User: What surface does this antibody Fv cover on its target, the exodeoxyribonuclease 7 small subunit from Bradyrhizobium sp.?

Target: MADNTVADVKKLSFERAIEELESIVKRLEDGKVPLEESVTIYERGEALKRRCEELLRQAEARVEKITTDASGRATGTAPLDVQ

Starting design: VH: QVQLVQSGAEVKKPGSSVKVSCKASGGTSSDINAHWVRQAPGQGLEWMGGISTYLGTTQYNQRFKGRVTITADESTSTAYMELSSLRSEDTAVYYCARRGDGGLLAIAMYYWGQGTLVTVSS VL: DIVMTQTPLSLSVTPGQPASISCRSSQSLPPNKVLVQRHWYLQKPGQSPQLLIYFATLRASGVPDRFSGSGSGTDFTLKISRVEAEDVGVYYCMQKYLSTYTFGQGTKLEIK

Folding the sequences together gives this model.
């Protein structure tokens, strides 16, 4: 079915989100998007881009945290969360 | 861990076709995102094309357009690459590669097969 | 067509010394790390390629922290702070844009 909703984007894994995003961008650049769908496709593309950017940012922050833990106990424990 | 096992080496005559298989084991996903990369003797890596069964799409390097067909079978977790109208210049090692599972390891070409040597000679 | 140009094409390094490999894309694209992806691969002698750095700066699992990547736009760089014997092989940069994958020509690293 058409992807006229962005609600499900928050649930997508990175591999799903990036695959769809790249497909959408390619279609837009190639002019292969029907005019009547262009707003919906653009909105989904923007949501997918934001999802991918957030997941990348999270991974970049996690790598920094893991490196600190791996450097030894002198840095203490990683803060743990709350609920 | 995902492991990719490719079909064995082949010797082919010019003008014929070759079909190389790449079977994955150990993964958790039923869909396939796979790519084919070749390496001629003493030379670098060259992307040939890829397939996403999730999107139902294939993409080809235009250099090979018309001669390369990439397919996949989700039930056996196997990707295939067929190269037709073989020439001596097609002598190379052919690698399959697949995206990683989950997170940002879901980039193209994280898992690699062992390579398949295809020799084209008269 | 996109061309990825690596410099140098060959590098001979004394163990313990640093190494640096540069990669330049012929394509001027918007600076977006998600849509324009830059990766580094290592092919050790007799082996399949393996992912080394992804999204220009992130180390793949098991890659030592002496490897680092940097850069954005058309230029990005791989650095090895102290070269070890197991680092020998051919290093490839790669750009992914809209499901099109382009490798650089490779940089052979040898121990002097």
């Amino acid at each position: 079915m058409a992807d006229n909703t962005v609600a499900d984007v928050k649930k997508l894994s990175f591999e799903r989100a990036i695959e769809e995003l790249e497909s959408i961008v390619k279609r837009l650049e190639d002019g292969k998007v029907p005019l009547e769908e262009s707003v919906t496709i653009y909105e989904r593309g923007e949501a997918l881009k934001r999802r991918c950017e957030e997941l990348l940012r999270q991974a970049e922050a996690r790598v920094e945290k893991i490196t600190t833990d791996a450097s030894g106990r002198a840095t203490g424990t990683a803060p743990l969360d709350v609920q | 861990q995902v492991q990719l096992v490719q079909s064995g080496a082949e010797v082919k005559k010019p003008g014929s076709s070759v079909k190389v298989s790449c079977k994955a084991s150990g993964g958790t996903s039923s869909d396939i995102n796979a790519h084919w990369v070749r390496q001629a003797p003493g030379q670098g890596l060259e992307w040939m094309g890829g397939i996403s069964t999730y999107l139902g799409t294939t993409q080809y390097n235009q250099r090979f357009k018309g001669r390369v067909t990439i397919t996949a079978d989700e039930s056996t977790s196997t990707a295939y690459m067929e190269l037709s109208s073989l020439r001596s210049e097609d002598t190379a090692v052919y690698y399959c590669a697949r995206r990683g599972d989950g997170g940002l390891l879901a980039i193209a070409m994280y898992y690699w097969g062992q390579g398949t040597l295809v020799t084209v000679s008269s | 067509d996109i061309v990825m140009t690596q410099t140098p094409l060959s590098l001979s390094v004394t163990p313990g010394q640093p190494a640096s490999i540069s990669c330049r894309s012929s394509q001027s694209l918007p600076p977006n790390k998600v849509l324009v992806q830059r990766h580094w691969y290592l092919q050790k002698p007799g082996q399949s390629p393996q992912l080394l750095i992804y999204f220009a700066t992130l180390r793949a699992s098991g890659v030592p922290d002496r490897f680092s990547g940097s850069g954005s736009g058309t230029d990005f760089t791989l650095k090895i702070s102290r070269v070890e014997a197991e680092d020998v092989g051919v290093y490839y940069c790669m750009q992914k844009y809209l499901s099109t994958y382009t490798f650089g020509q490779g940089t052979k690293l040898e121990i002097k």

Model: It covers a helical face where hydrophobic side chains lie among charged ones, mostly glutamates. Nothing here is assayed: the structures and all effects on binding are a model's predictions.

H: and L: mark the binder's heavy and light chains, target residues have no prefix, and numbering is sequential along each chain. Each mutant is built on the best design so far, the parent.

User: Take proline in place of L:Lys33, which contacts Leu56 and salt-bridges Glu60, and phenylalanine in place of L:Leu58, which contacts Glu60 and Val63. Would this mutant improve on the parent?

Model: No, it's a predicted lateral change, so the parent stays. The ring adds Leu56 and Ala59, while proline trades lysine's contacts for Val82. Gain and loss may cancel.

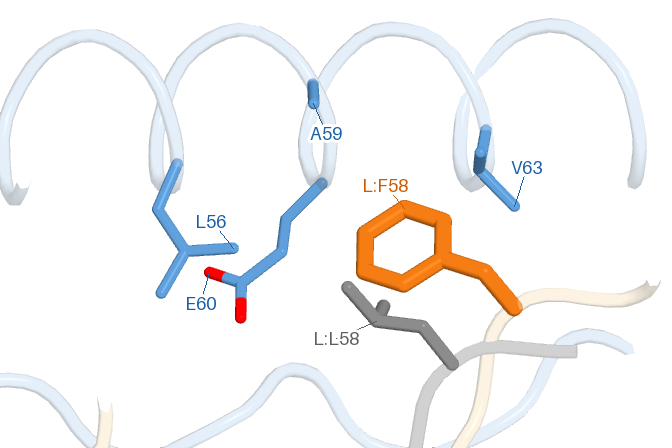
Phenylalanine (orange) in place of L:Leu58 (gray), with target residues Leu56, Ala59, Glu60 and Val63 (blue). In every panel, a dashed line is a polar contact in that particular model; the text counts only contacts that most of the models share.

User: Does valine in place of H:Ala106, which touches Glu15, with aspartate in place of L:Leu35, which touches Leu21, affect binding at all?

Model: Yes, it greatly weakens predicted binding. No reliable pose emerges, so crowding by valine or burial of aspartate's charge is only conjecture.

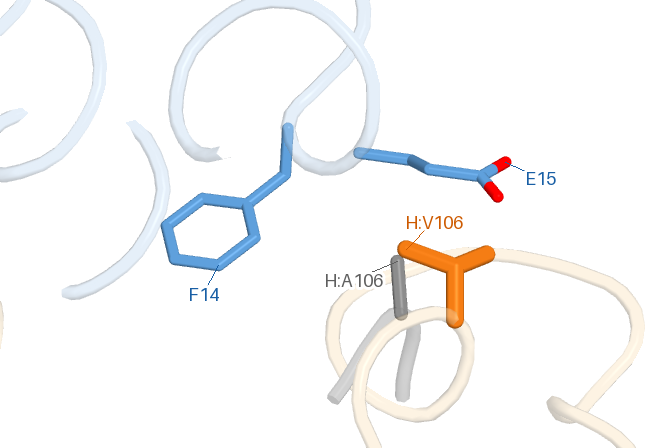
Valine in place of H:Ala106, with Phe14 and Glu15.

User: I'm considering alanine in place of H:Arg99, which grazes Glu15 and Glu19, and asparagine in place of L:Val34, which rests against Cys52 and Glu53. Better or worse?

Model: Far worse in the prediction, with no dependable binding geometry. Losing positive charge near glutamates or making a nonpolar contact polar could each hurt.

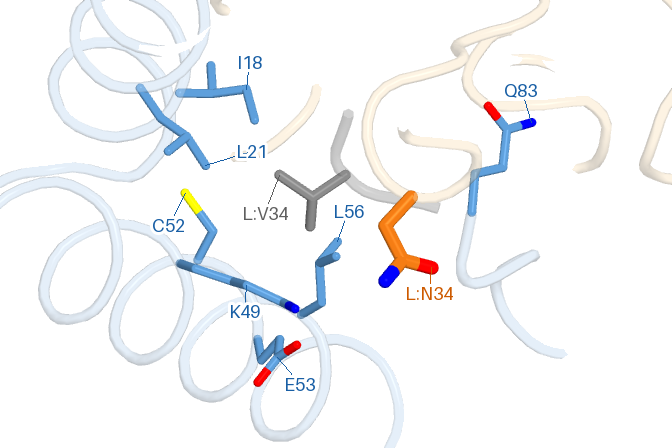
Asparagine in place of L:Val34, with Cys52 and Glu53.

User: H:Ser52 skims Glu19, and L:Lys96 salt-bridges Glu22. Do histidine in place of the serine and tyrosine in place of the lysine cost anything?

Model: No, predicted binding holds, and the parent stays. Each newcomer hydrogen-bonds to its glutamate, perhaps offsetting bonds lost elsewhere.

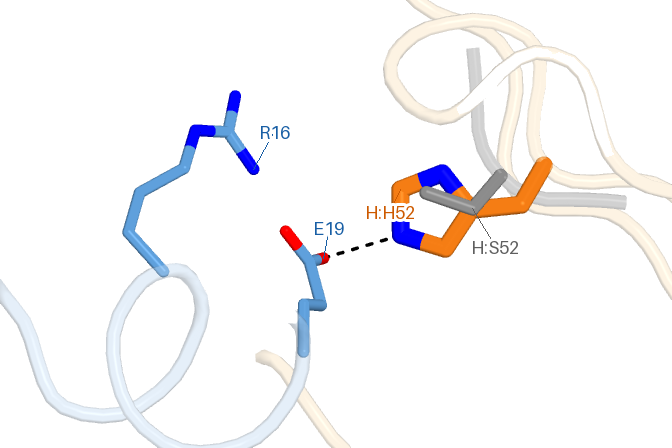
Histidine in place of H:Ser52, with Arg16 and Glu19.

User: Is binding impaired by proline in place of L:Lys33, Glu60's partner, now with glycine in place of L:Ser99, which brushes Glu22?

Model: Yes, modelled binding is impaired. Proline keeps Leu56 and glycine still brushes Glu22, but the salt bridge goes, possibly mattering more without phenylalanine to compensate.

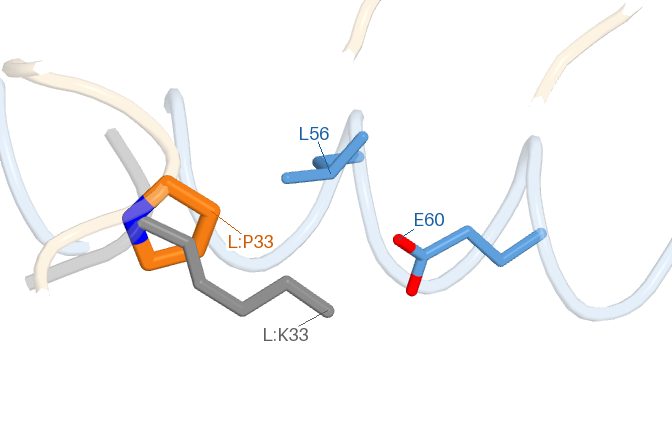
Proline in place of L:Lys33, with Leu56 and Glu60.

User: Would tryptophan in place of H:Tyr54, lying against Arg16, and isoleucine in place of L:Leu35, against Leu21, improve the parent?

Model: No, it's a predicted setback. Tryptophan adds Glu15 and Glu19, but isoleucine hardly reaches Leu21, the binder shifts, and H:Asp31 loses its salt bridge to Arg16. Leucine's shape may fit better, though neither substitution is isolated.

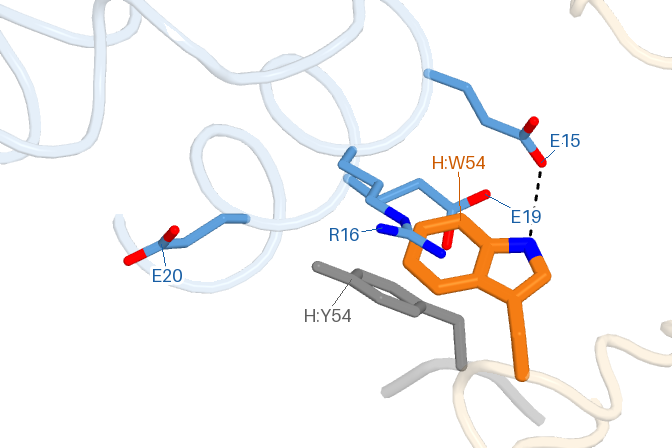
Tryptophan in place of H:Tyr54, with Glu15, Arg16 and Glu19.

User: Does threonine in place of H:Ser52, near Glu19, with asparagine in place of L:Lys96, paired with Glu22, do anything?

Model: Not really; it's computed as neutral and isn't kept. Threonine leans on Glu19 and asparagine hydrogen-bonds to Glu22, which apparently accepts an uncharged partner.

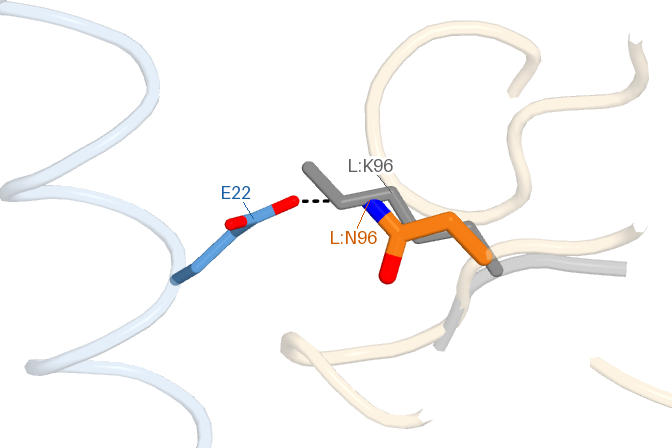
Asparagine in place of L:Lys96, with Glu22.

User: I might order phenylalanine in place of H:Ser29, which grazes Arg16, valine in place of H:Ile107, which lacks stable contacts, and phenylalanine in place of L:Leu58, on Glu60 and Val63. Better or worse?

Model: Better; predicted binding improves, and this becomes the parent. H:Phe29 meets Glu15, H:Val107 meets Phe14 and Ile18, and L:Phe58 spans Leu56, Ala59, Glu60, Val63 and Pro79. Broader hydrophobic coverage probably helps, but the credit belongs to the set.

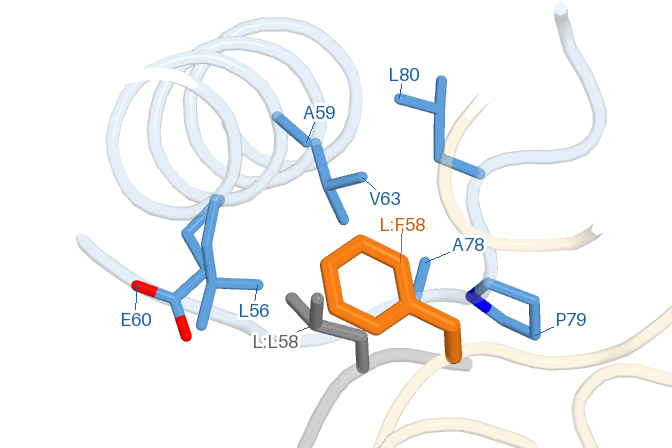
Phenylalanine in place of L:Leu58, with Leu56, Val63 and Pro79.

User: H:Leu104 covers Phe14, Leu56 and Ala59, H:Tyr110 has no lasting contact, and L:Ser99 now hydrogen-bonds to Glu22. Do isoleucine, phenylalanine and glycine in their respective places cost anything?

Model: No, expected binding holds, and the parent stays. Glycine loses the hydrogen bond, but isoleucine covers the same patch, which likely matters more.

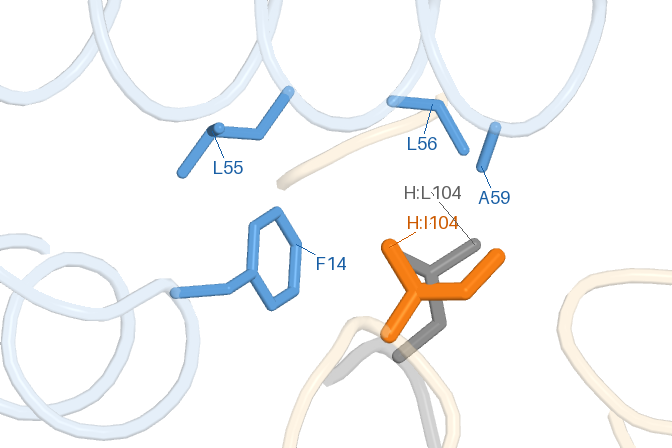
Isoleucine in place of H:Leu104, with Phe14, Leu56 and Ala59.

User: Consider asparagine in place of H:Ser52, now bonded to Glu19, threonine in place of H:Val107, on Phe14 and Ile18, and leucine in place of L:Phe58, on the patch around Ala59. Is binding impaired?

Model: Yes, according to the prediction. The pose moves, asparagine loses the bond, threonine keeps only Phe14, and leucine touches Leu80 instead. Reduced hydrophobic coverage is a plausible cause.

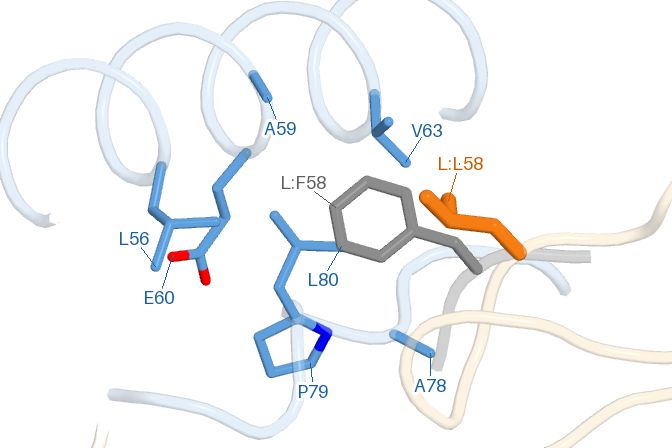
Leucine in place of L:Phe58, with Leu56, Ala59, Val63 and Leu80.

User: Would alanine in place of H:Asp31, Arg16's salt-bridge partner, and leucine in place of H:Gly103, whose backbone bonds to Glu15, be an improvement?

Model: No, a modelled setback. Alanine loses contact, leucine engages Asp81 and Val82, and hydrogen bonds to Glu19 disappear. Contacts with the target's tail may be poor replacements for those on the helix.

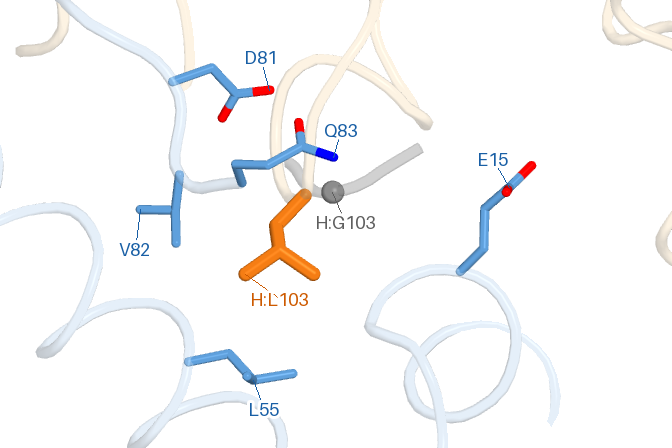
Leucine in place of H:Gly103, with Glu15, Asp81 and Val82.

User: Does methionine in place of H:Leu104, on Phe14, Leu56 and Ala59, with asparagine in place of L:Ser61, which has no stable contact, change binding?

Model: Yes, it weakens predicted binding. Methionine misses Ala59, and asparagine stays unengaged. Since isoleucine is tolerated, this patch may prefer branched side chains.

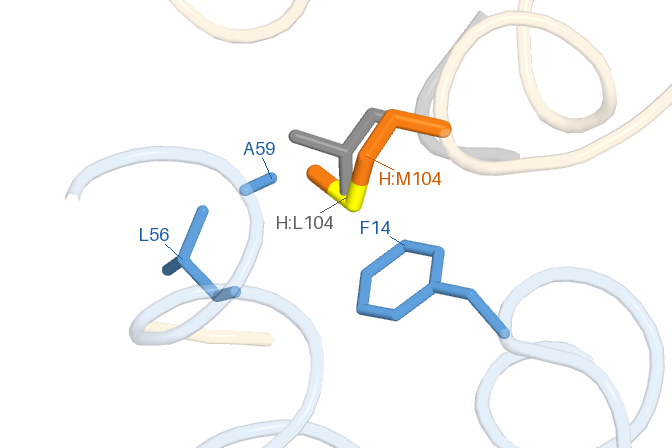
Methionine in place of H:Leu104, with Phe14, Leu56 and Ala59.

User: Is it better or worse with leucine in place of L:Phe55, against Phe14, and lysine in place of L:Tyr97, hydrogen-bonded to Glu29?

Model: Worse; computed binding drops. Leucine only skims Phe14 and Leu56, and lysine doesn't engage Glu29 despite its opposite charge. The rings may supply a fit their replacements lack.

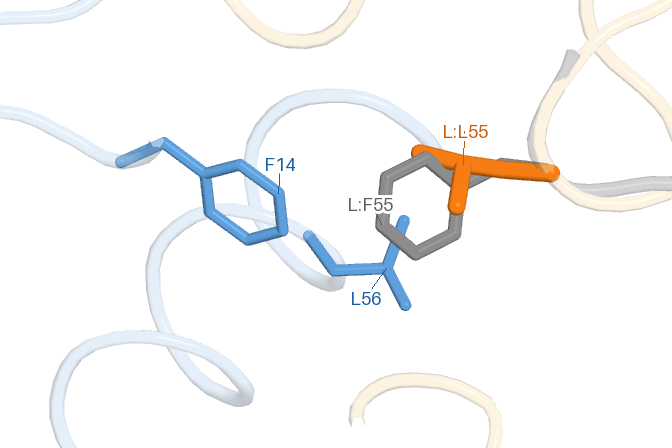
Leucine in place of L:Phe55, with Phe14 and Leu56.

User: Is there a cost to tryptophan in place of H:Leu55, on Glu19, and isoleucine in place of L:Val34, on Cys52 and Glu53?

Model: No, there's a slight predicted gain, making this the parent. Tryptophan hydrogen-bonds to Glu19 and reaches Glu20, while isoleucine meets Leu56. H:Asn33 and H:Ser52 lose their bonds to Glu19, perhaps limiting the benefit.

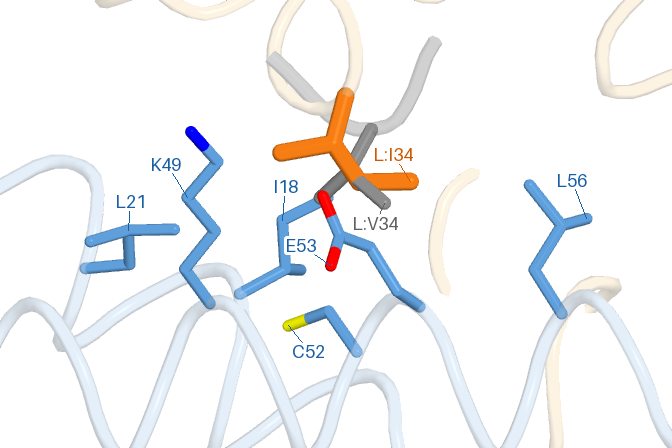
Isoleucine in place of L:Val34, with Cys52, Glu53 and Leu56.

User: Is binding impaired by glycine in place of H:Val107, on Phe14, and arginine in place of L:Ser99, now bonded to Lys26?

Model: Yes, predicted binding suffers. Arginine salt-bridges Glu22, touches Ser23 and bonds to Glu19's backbone, but glycine leaves Phe14. New polar contacts seemingly can't repay lost hydrophobic packing.

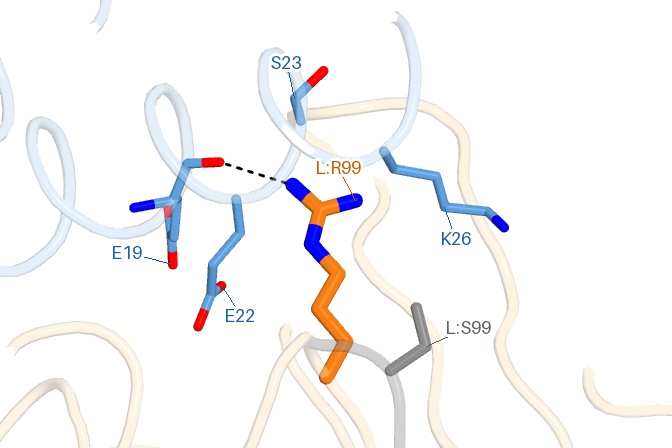
Arginine in place of L:Ser99, with Glu19, Glu22, Ser23 and Lys26.

User: Would alanine in place of H:Asn33, now just grazing Glu19, and aspartate in place of H:Gly56, without a stable contact, improve the parent?

Model: No, the model sees a lateral change, so it isn't kept. Neither new residue holds the target, which may explain why.

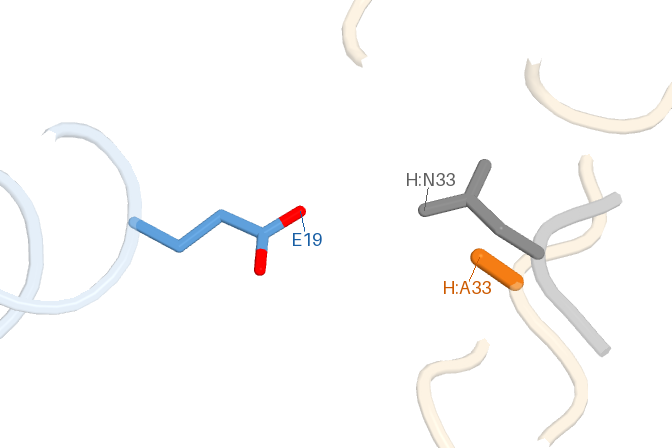
Alanine in place of H:Asn33, with Glu19.

User: Does that same alanine do anything alongside aspartate in place of L:Lys33, which by now has no lasting contact?

Model: Not really; the prediction is neutral, and the parent stays. Neither engages the target, so the charge reversal probably goes unfelt. H:Asp31's salt bridge lapses without evident cost.

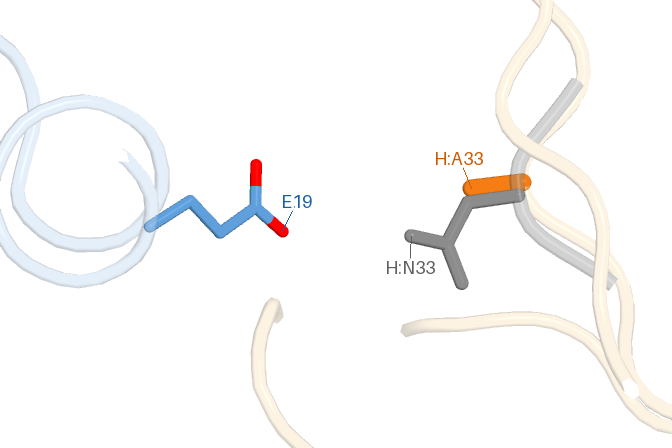
Alanine in place of H:Asn33, with Glu19.

User: And alanine in place of H:Asn33, beside Glu19, with valine in place of H:Ala108, which lacks stable contacts: better or worse?

Model: Better; predicted binding improves, and both are kept. Neither holds the target, though L:Ile34 gains Ile18 and Glu53. The alanine's neutral showings point toward valine, perhaps through loop support, but direct contacts don't explain the gain.

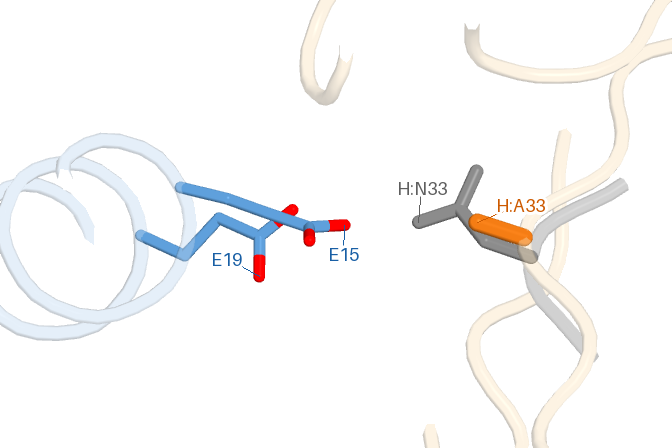
Alanine in place of H:Asn33, with Glu15 and Glu19.

User: Which design is best overall?

Model: That last mutant, predicted to bind far better than the start, with a confidently modelled interface. It carries H:Phe29, H:Ala33, H:Trp55, H:Val107, H:Val108, L:Ile34 and L:Phe58.

Final design: VH: QVQLVQSGAEVKKPGSSVKVSCKASGGTFSDIAAHWVRQAPGQGLEWMGGISTYWGTTQYNQRFKGRVTITADESTSTAYMELSSLRSEDTAVYYCARRGDGGLLAVVMYYWGQGTLVTVSS VL: DIVMTQTPLSLSVTPGQPASISCRSSQSLPPNKILVQRHWYLQKPGQSPQLLIYFATFRASGVPDRFSGSGSGTDFTLKISRVEAEDVGVYYCMQKYLSTYTFGQGTKLEIK

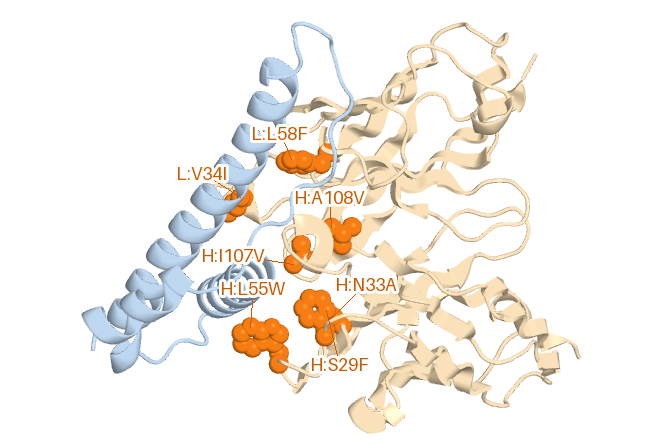
The final complex, with the target pale blue, the binder pale orange and side chains that differ from the start as orange spheres.

User: What does this target want from a binder?

Model: The predictions favor hydrophobic coverage around Phe14, Ile18, Leu21 and Leu56, although grouped substitutions leave individual roles inferred. That means leucine or isoleucine at H:104, valine at H:107, isoleucine or valine at L:34, leucine at L:35, and phenylalanine at L:55 and L:58.

Around that patch, they favor H:Asp31 and H:Tyr54 at Arg16, H:Trp55 at Glu19, and a hydrogen-bond donor at L:96 for Glu22. They also favor keeping H:103 and H:106 small, arginine at H:99 and valine at H:108. They argue against making the central contacts polar, shrinking the rings, or trading hydrophobic packing for extra salt bridges.